# A Two-Helix Minibinder on a DUF6883 Domain: Side Chains at the Interface

The surface covered by the binder is built mainly on one helix of the target, a DUF6883 domain-containing protein from Acidobacteriota. Along that helix, Tyr47, Tyr50, Ala51, Leu53 and Val54 offer aromatic and apolar surface, while Glu46, Arg49, Arg57 and Glu58 surround it with charge. A strand carrying Ala80 and Arg81 lies at one side.

Target sequence: MKLPNGDKAIVDLAKLLDYCLNPQHPRGRNKARVFASIGIQRAEAEYLRYALLVAAREGEAEPGGATAYGQRYTIDFGLARPSRTVRIRSSWIVRNGEELPRLTSCYVL

The binder is a 73-residue minibinder that meets this surface with two helices and the loop between them. In the starting design, helix 1 laid Met28, Ile32 and Ile35 against the target's tyrosines and their neighbors, and its Glu31 paired with the target's Arg57. In the loop, Asp41 formed a salt bridge with the target's Arg49 and a hydrogen bond to Tyr50. Helix 2 added Arg48, paired with the target's Glu46, and the small residues Ala49 and Ser52.

Starting design: MSEEEKKEERKREARRQLRQIIASFIKMTIEIIIIGKRQGDSPETILRALKSNAKAFVGDLEDLLEQIEKQQQ

Here is the predicted structure of the unmutated complex.
């Protein structure tokens, strides 16, 4: 299925800078290490943000079921990088009472 | 399959990969500009993303050239 309102998805740059690409984050540092190994560090956060926005619009969304906070989805997509196309898993939520999906995390598969 | 047929198949595959690399670069370039303008992103933000996309493109071309060289050995 397509992500609901995927063309209006929200990717907070701080989520990428402070968590997914932050090598000092207690829970995110392993994600950041793997991203760095494929040439995506904090300097590439804007590029990753645009790639996530494209994925939100075009990607195939798998619903993860409703939670107390809202409806969750995952989208797996390819990102062209030196050496190979890399698969990325992105996780999204449509919070209760809201219409637009928000990125919750992403990591290299 | 003859050795000549294998050589031609490798050439066709290399051309297919090159077309995919170019198509991906064009698509992301267009998307960065259109999305960036629509969201009111600064010129610096848009340019940084364009530079990252160009770096990935050059890396993909280098990898393809290395594959072609190894296939000729």

Structures and outcomes alike were computed by a prediction model; no assay has tested any of them. Each step below applied one or more swaps to the reference, meaning the best design so far, and was compared with it.

Step 1. Two swaps were made on helix 2: alanine 56 to valine and aspartate 63 to arginine. The pair was predicted to outperform the starting design and became the reference. Alanine 56 had only grazed the target's Arg81, whereas valine 56 packed against Glu44 and Tyr47. Arginine 63 came near Arg81, a like charge that would not be expected to help by itself. On helix 1, Gln17 and Ile35 gained contacts with Ser83 and Val54, while Lys27 lost its salt bridge with Glu58. The larger apolar side chain at 56 may have contributed, but the two swaps were not separated.

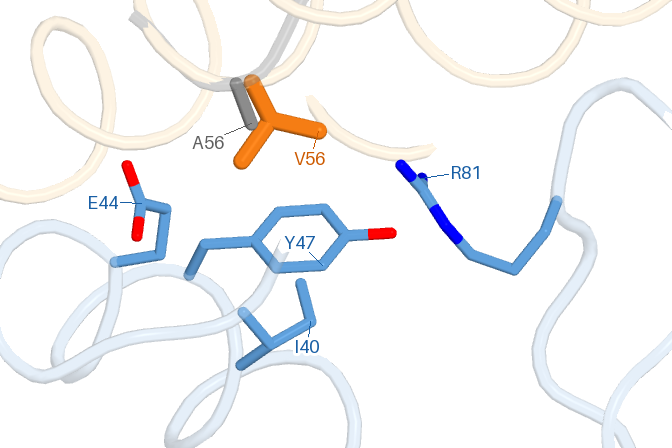
Alanine 56 to valine, with the old side chain in gray, the new one in orange and the target's Ile40, Glu44, Tyr47 and Arg81 in blue; the old binder is laid onto the new pose. Dashes in these pictures mark polar contacts in a single prediction; the discussion ignores those that don't recur across predictions.

Step 2. Glutamine 17 to asparagine was a single swap on helix 1. The resulting binder was likely on par with the reference, which stayed in place. Glutamine 17 had packed on the target's Pro82 and Ser83; the shorter asparagine only just reached Ser83. Elsewhere, Lys55 gained a salt bridge with Glu44. The packing lost at position 17 was probably worth little.

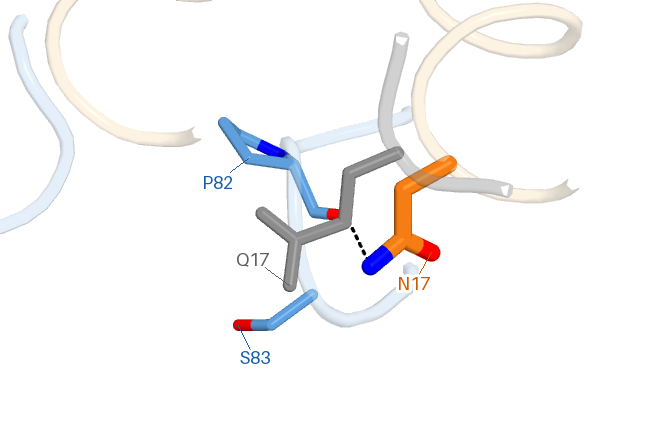
Glutamine 17 to asparagine, beside the target's Pro82 and Ser83.

Step 3. Serine 24 to histidine was a single swap on helix 1. Its predicted binding was judged better, and the design became the new reference. Serine 24 had made only slight contact with the target's Ala80. Histidine 24 packed on both Ala80 and Tyr47 and formed a hydrogen bond to Tyr47. A larger, aromatic side chain that can also hydrogen-bond plausibly suits this spot beside a tyrosine.

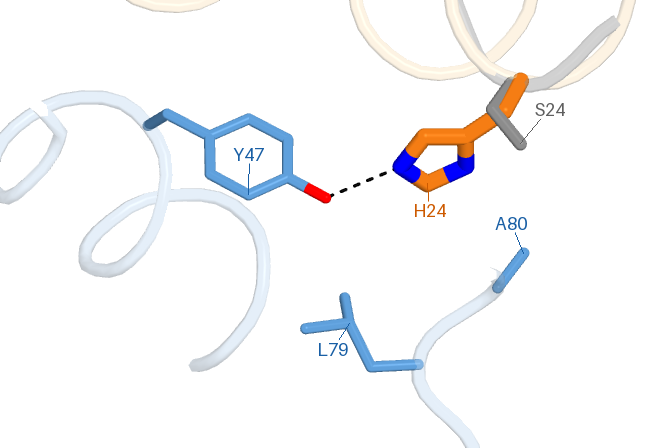
Serine 24 to histidine, near the target's Tyr47, Leu79 and Ala80.

Step 4. Methionine 28 to glutamine, on helix 1, was combined with aspartate 41 to asparagine, in the loop. Together they were predicted to reduce affinity for the target by a wide margin, and the reference was kept. Methionine 28 had packed on the target's Tyr47, Tyr50 and Ala51; glutamine kept only Tyr47. Asparagine 41 held the hydrogen bond to Tyr50 but, being uncharged, lost the salt bridge with Arg49. Both losses may have counted, and this step cannot apportion them.

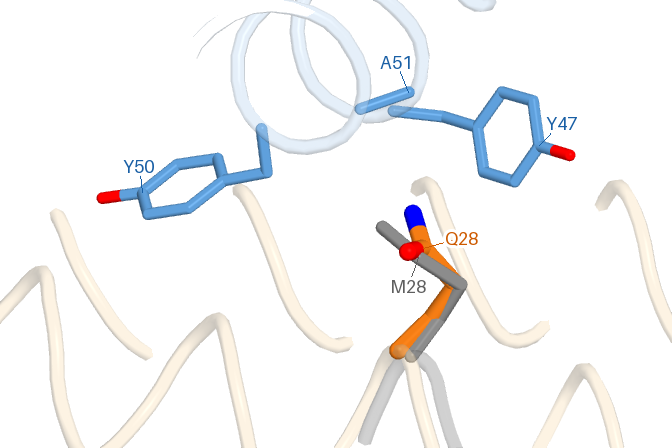
Methionine 28 to glutamine, facing the target's Tyr47, Tyr50 and Ala51.

Step 5. Three swaps were made together: histidine 24 to alanine and isoleucine 35 to asparagine on helix 1, and aspartate 41 to glutamate in the loop. Binding to the target probably deteriorated sharply, and the reference stayed. Alanine 24 lost the hydrogen bond and packing at Tyr47. Asparagine 35 gave up packing on the target's Tyr50, Leu53 and Val54 for a hydrogen bond to Arg57. Glutamate 41 kept the salt bridge with Arg49 but not the hydrogen bond to Tyr50. A polar side chain at 35 looks ill-suited to its apolar neighbors, though the swaps were not tested apart.

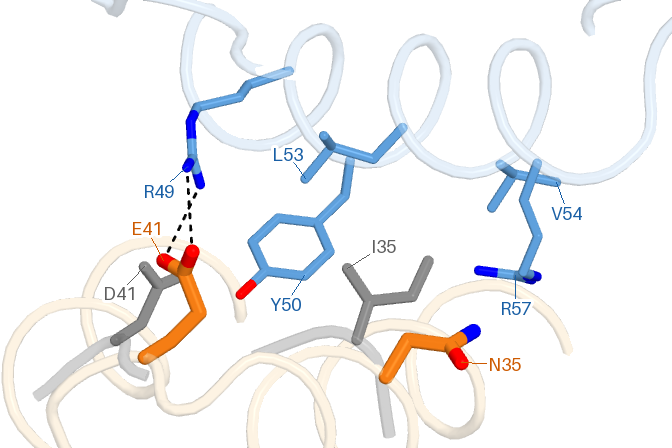
Isoleucine 35 to asparagine and aspartate 41 to glutamate, with the target's Arg49, Tyr50, Leu53, Val54 and Arg57.

Step 6. Glutamine 20 to threonine and isoleucine 21 to leucine, on helix 1, were joined by aspartate 60 to glutamine on helix 2. After these swaps the predicted affinity was about the same, so the reference did not change. Threonine 20 lost its predecessor's packing on the target's Pro82, while leucine 21 kept that residue and added Ala80 and Arg81. Glutamine 60 could not keep aspartate's salt bridge with Arg81, yet still packed on Arg81 and Pro82. Gains and losses may simply have offset one another.

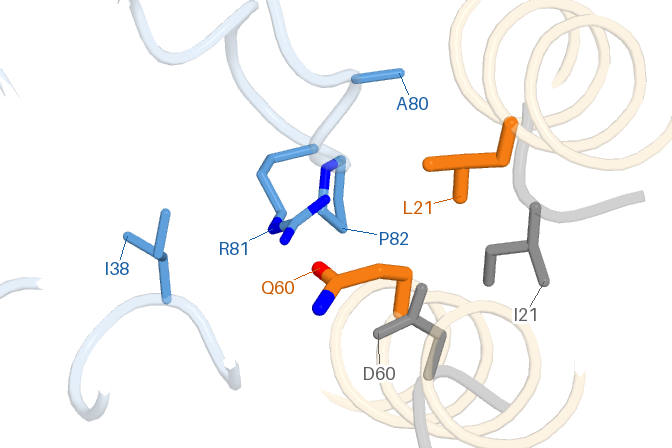
Isoleucine 21 to leucine and aspartate 60 to glutamine, around the target's Ile38, Ala80, Arg81 and Pro82.

Step 7. Three helix 1 swaps came together: isoleucine 21 to valine, glutamate 31 to lysine and glutamine 39 to arginine. The set was predicted to match the reference, which was retained. Valine 21 still packed on the target's Pro82. Lysine 31 exchanged the salt bridge with Arg57 for one with Glu58, and kept its packing on Val54. Arginine 39 held its hydrogen bond to the backbone of Ala9 and added one to that of Asp7, but sat near the like-charged Arg49. With both Arg57 and Glu58 close by, position 31 can apparently pair with either charge.

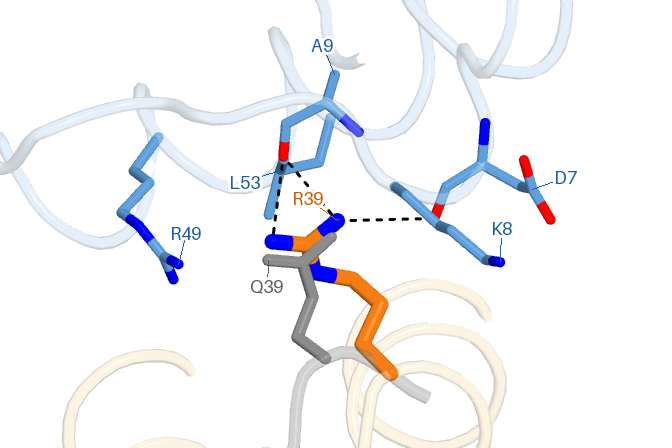
Glutamine 39 to arginine, near the target's Asp7, Lys8, Ala9, Arg49 and Leu53.

Step 8. Arginine 38 to histidine was a lone swap near the end of helix 1. The binder was likely as tight as the reference, no more and no less, and the reference stood. Arginine 38 had made only slight contact with the target's Asp7; histidine 38 packed on it and formed hydrogen bonds to its side chain and backbone. The contacts alone do not explain why these additions brought no predicted gain.

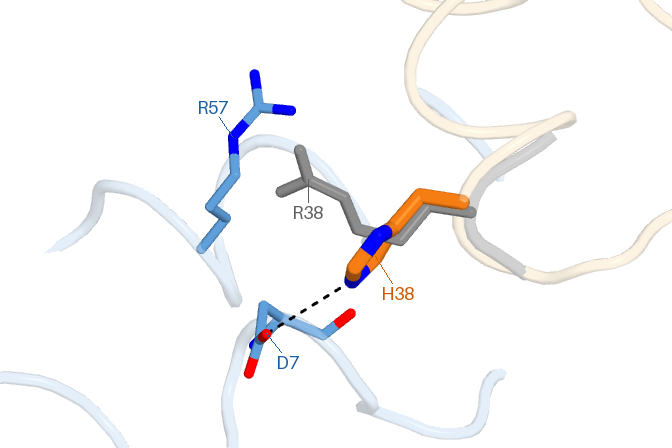
Arginine 38 to histidine, near the target's Asp7 and Arg57.

Step 9. Glutamate 31 to alanine, on helix 1, was paired with lysine 55 to arginine, on helix 2. Predicted binding was judged equivalent, and the reference remained. Alanine 31 lost the salt bridge with the target's Arg57 and nearly all contact with Val54, but it also removed a negative charge from beside Glu58. Arginine 55 kept its packing on Ala43 and gained a salt bridge with Glu44. That new pairing may have compensated for the loss at 31.

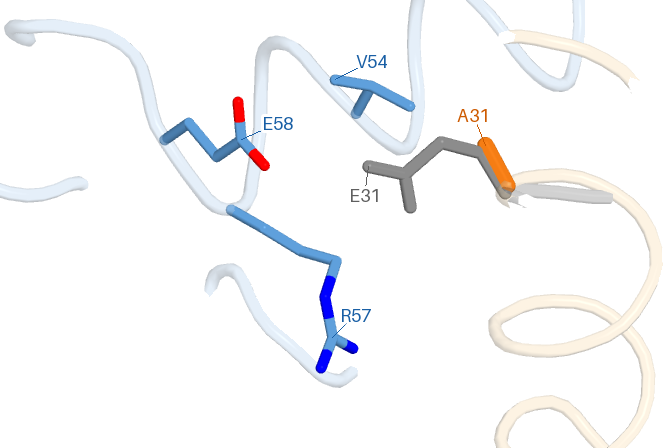
Glutamate 31 to alanine, near the target's Val54, Arg57 and Glu58.

Step 10. Serine 52 to glutamine was a single swap on helix 2. It was predicted to preserve affinity for the target, leaving the reference as it was. Serine 52 had packed on the target's Glu46 and Tyr47 and hydrogen-bonded to the backbones of Ala43 and Tyr47. The longer glutamine kept those hydrogen bonds, added others to Glu46, and packed on Ala43, Glu44 and Glu46. Meanwhile His24 lost its packing on Tyr47 and Ala80, which may have canceled the gain.

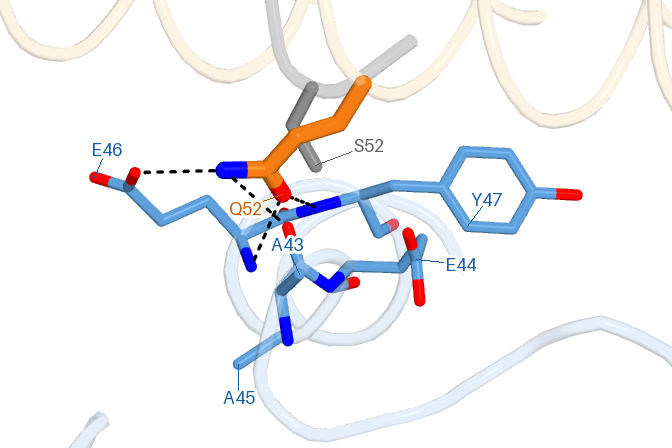
Serine 52 to glutamine, among the target's Ala43, Glu44, Ala45, Glu46 and Tyr47.

Step 11. Helix 1 took three swaps: glutamine 20 to tyrosine, histidine 24 to tyrosine and methionine 28 to phenylalanine. Binding to the target probably became much weaker, and the reference was kept. Tyrosine 20 packed on the target's Ala80 instead of Pro82. Tyrosine 24 kept Ala80 but lost both the packing and the hydrogen bond at Tyr47. Phenylalanine 28 held Tyr47 and Ala51 but not Tyr50. Three bulky aromatic rings may fit poorly side by side here, though no single swap can be blamed.

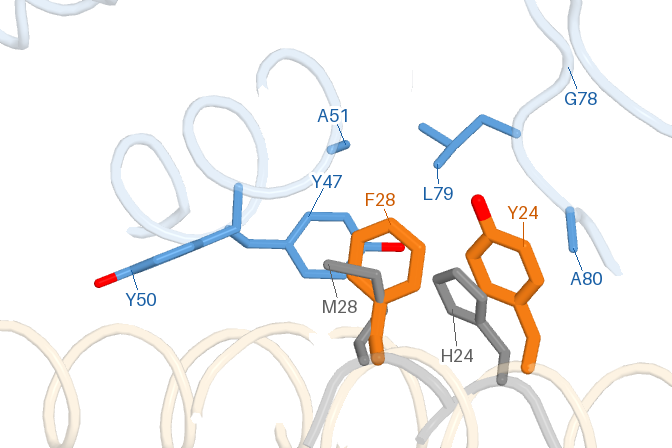
Histidine 24 to tyrosine and methionine 28 to phenylalanine, with the target's Tyr47, Tyr50, Ala51, Gly78, Leu79 and Ala80.

Step 12. Two neighbors on helix 1 both became methionine: glutamate 31 to methionine and isoleucine 32 to methionine. The predicted affinity was lower, and the reference stayed. Methionine 31 still packed on the target's Val54 but, without a charge, lost the salt bridge with Arg57. Methionine 32 kept Tyr50 and added Tyr47. The lost charge pairing is a possible cause, but a weak one, since losing it in step 9 carried no net predicted cost.

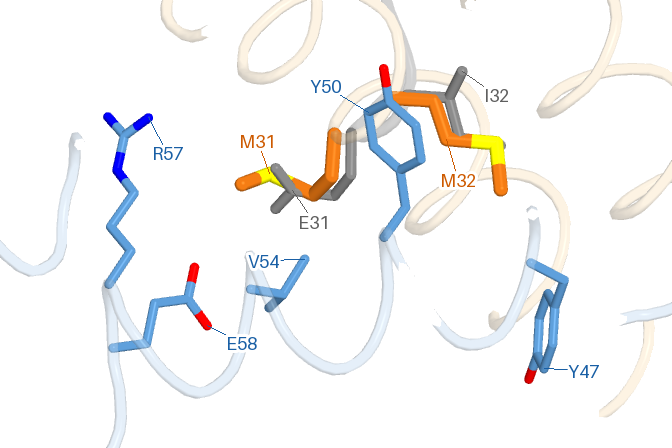
Glutamate 31 to methionine and isoleucine 32 to methionine, near the target's Tyr47, Tyr50, Val54, Arg57 and Glu58.

Step 13. Isoleucine 32 to lysine, on helix 1, was combined with aspartate 41 to arginine, in the loop. The pair was predicted to underperform the reference by a large margin and was set aside. Isoleucine 32 had packed on the target's Tyr50, and aspartate 41 had paired with Arg49. The model could not place either new side chain reliably, so their contacts are unknown. Arginine 41 would put a positive charge where the target already has one, a likely drawback.

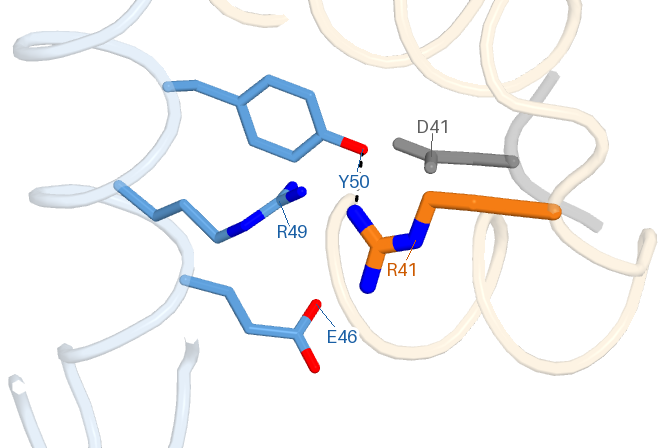
Aspartate 41 to arginine, near the target's Glu46, Arg49 and Tyr50.

Step 14. Isoleucine 35 to threonine and arginine 38 to tyrosine, on helix 1, came with serine 52 to methionine, on helix 2. The binder was likely far looser than the reference, which was kept. Threonine 35 lost the firm packing on the target's Tyr50, Leu53 and Val54, and tyrosine 38 found no lasting contact. Methionine 52 packed on Glu44 and Tyr47 but lost serine's hydrogen bonds. The whole binder also shifted, and Gln17 and Ile21 came away from Pro82. The smaller, more polar residue at 35 is one plausible cause among several.

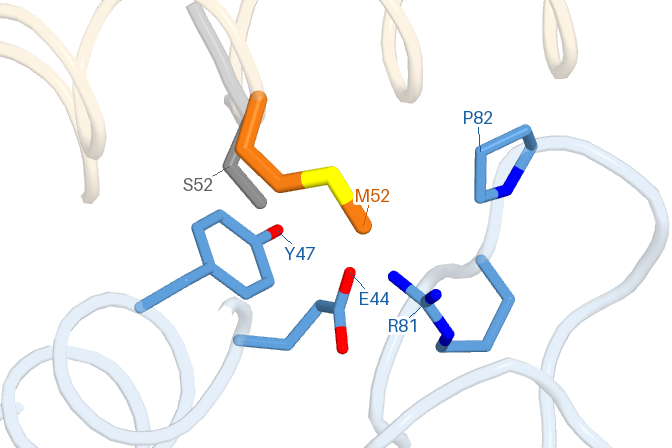
Serine 52 to methionine, near the target's Glu44, Tyr47, Arg81 and Pro82, with the old binder laid onto the new pose.

Step 15. Methionine 28 to histidine was a single swap on helix 1. Its predicted binding was judged far worse, and the reference held. Histidine 28 still packed on the target's Tyr47, Tyr50 and Ala51, and even gained a hydrogen bond to the backbone of Tyr47. The contacts therefore do not account for the result; the greater polarity of histidine in an apolar patch may be part of it.

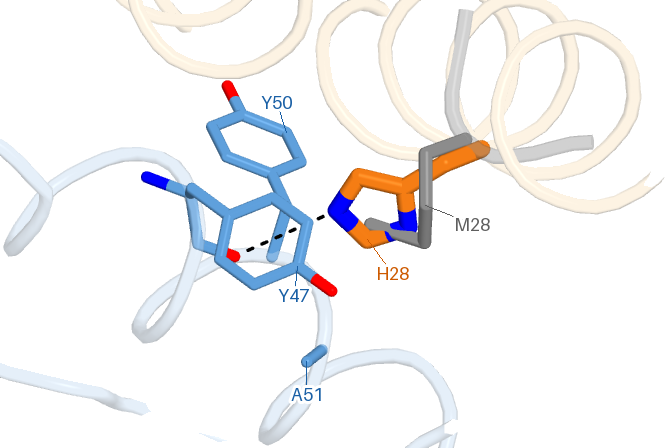
Methionine 28 to histidine, facing the target's Tyr47, Tyr50 and Ala51.

Step 16. Helix 1 received three swaps: glutamate 13 to alanine, histidine 24 to lysine and glutamate 31 to tryptophan. They were predicted to reduce affinity for the target severely, so the reference was unchanged. Alanine 13 lost a marginal contact with the target's Ser83. Lysine 24 only skimmed Tyr47 and Ala80, without histidine's hydrogen bond. Tryptophan 31 packed broadly on Val54, Arg57 and Glu58 but gave up the salt bridge with Arg57. Losing the aromatic histidine may have mattered, though the swaps were not separated.

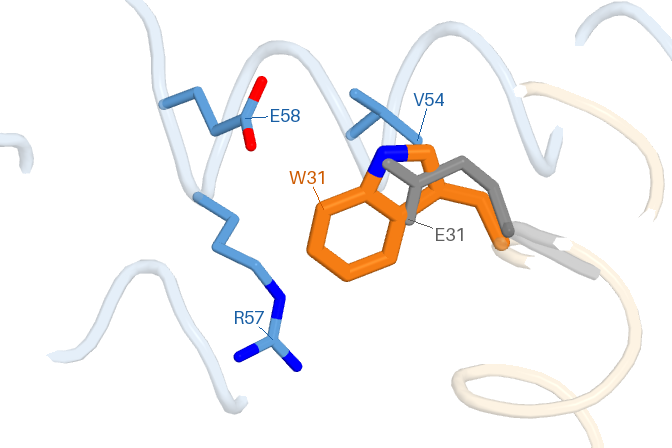
Glutamate 31 to tryptophan, against the target's Val54, Arg57 and Glu58.

Step 17. Aspartate 41 to glutamate, in the loop, was combined with alanine 49 to glycine and glutamate 62 to lysine, both on helix 2. Binding to the target probably improved, and this design became the reference. Glutamate 41 kept the salt bridge with the target's Arg49 and the hydrogen bond to Tyr50, and its longer side chain also packed on Tyr50. Glycine 49 lost alanine's packing on Tyr50, and residue 62 had no steady target contact before or after. The contacts point toward position 41, but the step does not isolate it.

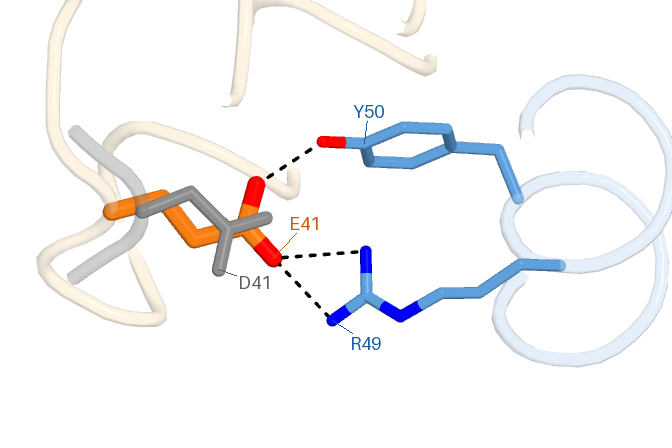
Aspartate 41 to glutamate, beside the target's Arg49 and Tyr50.

Step 18. Glutamine 17 to arginine and glutamate 31 to aspartate, on helix 1, were joined by asparagine 53 to threonine, on helix 2. The predicted affinity was lower, and the reference stayed. Arginine 17 had only weak contact with the target's Pro82 and Ser83. Aspartate 31 still packed on Val54 but no longer paired with Arg57, perhaps because it is shorter, and it remained near the like-charged Glu58. Threonine 53 kept its packing on Tyr47. Which swap cost most is unknown.

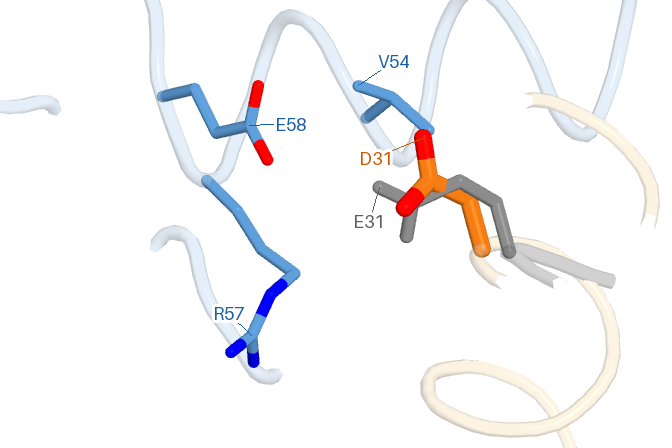
Glutamate 31 to aspartate, near the target's Val54, Arg57 and Glu58.

The best design overall was the one from step 17, predicted to bind far better than the starting design.

Final design: MSEEEKKEERKREARRQLRQIIAHFIKMTIEIIIIGKRQGESPETILRGLKSNAKVFVGDLKRLLEQIEKQQQ

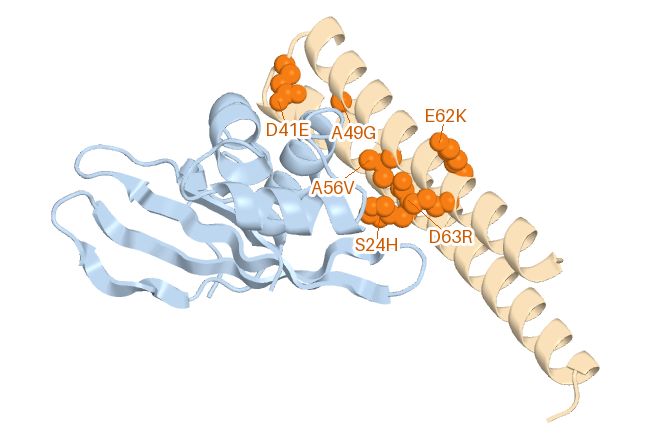
The whole final complex, with the target in pale blue, the binder in pale orange and the side chains that differ from the start as orange spheres.

What this target wants, so far as the predictions show, is an apolar ridge on helix 1 set against its tyrosine-bearing helix. Position 28 gives the firmest lesson: methionine is favored, and histidine alone was predicted to be far worse; glutamine and phenylalanine also did badly, but in company. Isoleucine is the safer choice at 32 and 35, where every replacement belonged to a losing set. At 24, histidine beside Tyr47 and Ala80 was a predicted gain over serine by itself, while alanine, tyrosine and lysine appeared only in losing combinations.

In the loop, position 41 favors an acid facing Arg49. Glutamate belonged to both a losing and a winning set, so its edge over aspartate is unproven; asparagine and arginine appeared only in poor ones. On helix 2, valine 56 is a reasonable apolar contact for Tyr47, though it was never tested alone.

Other positions look more tolerant. Asparagine at 17, histidine at 38 and glutamine at 52 each held level as single swaps. At 31, lysine and alanine were carried without net predicted loss, so the salt bridge with Arg57 seems useful at most. The predictions favor avoiding polar side chains against the tyrosines and positive charge facing Arg49, and they caution that extra contacts do not by themselves promise tighter binding.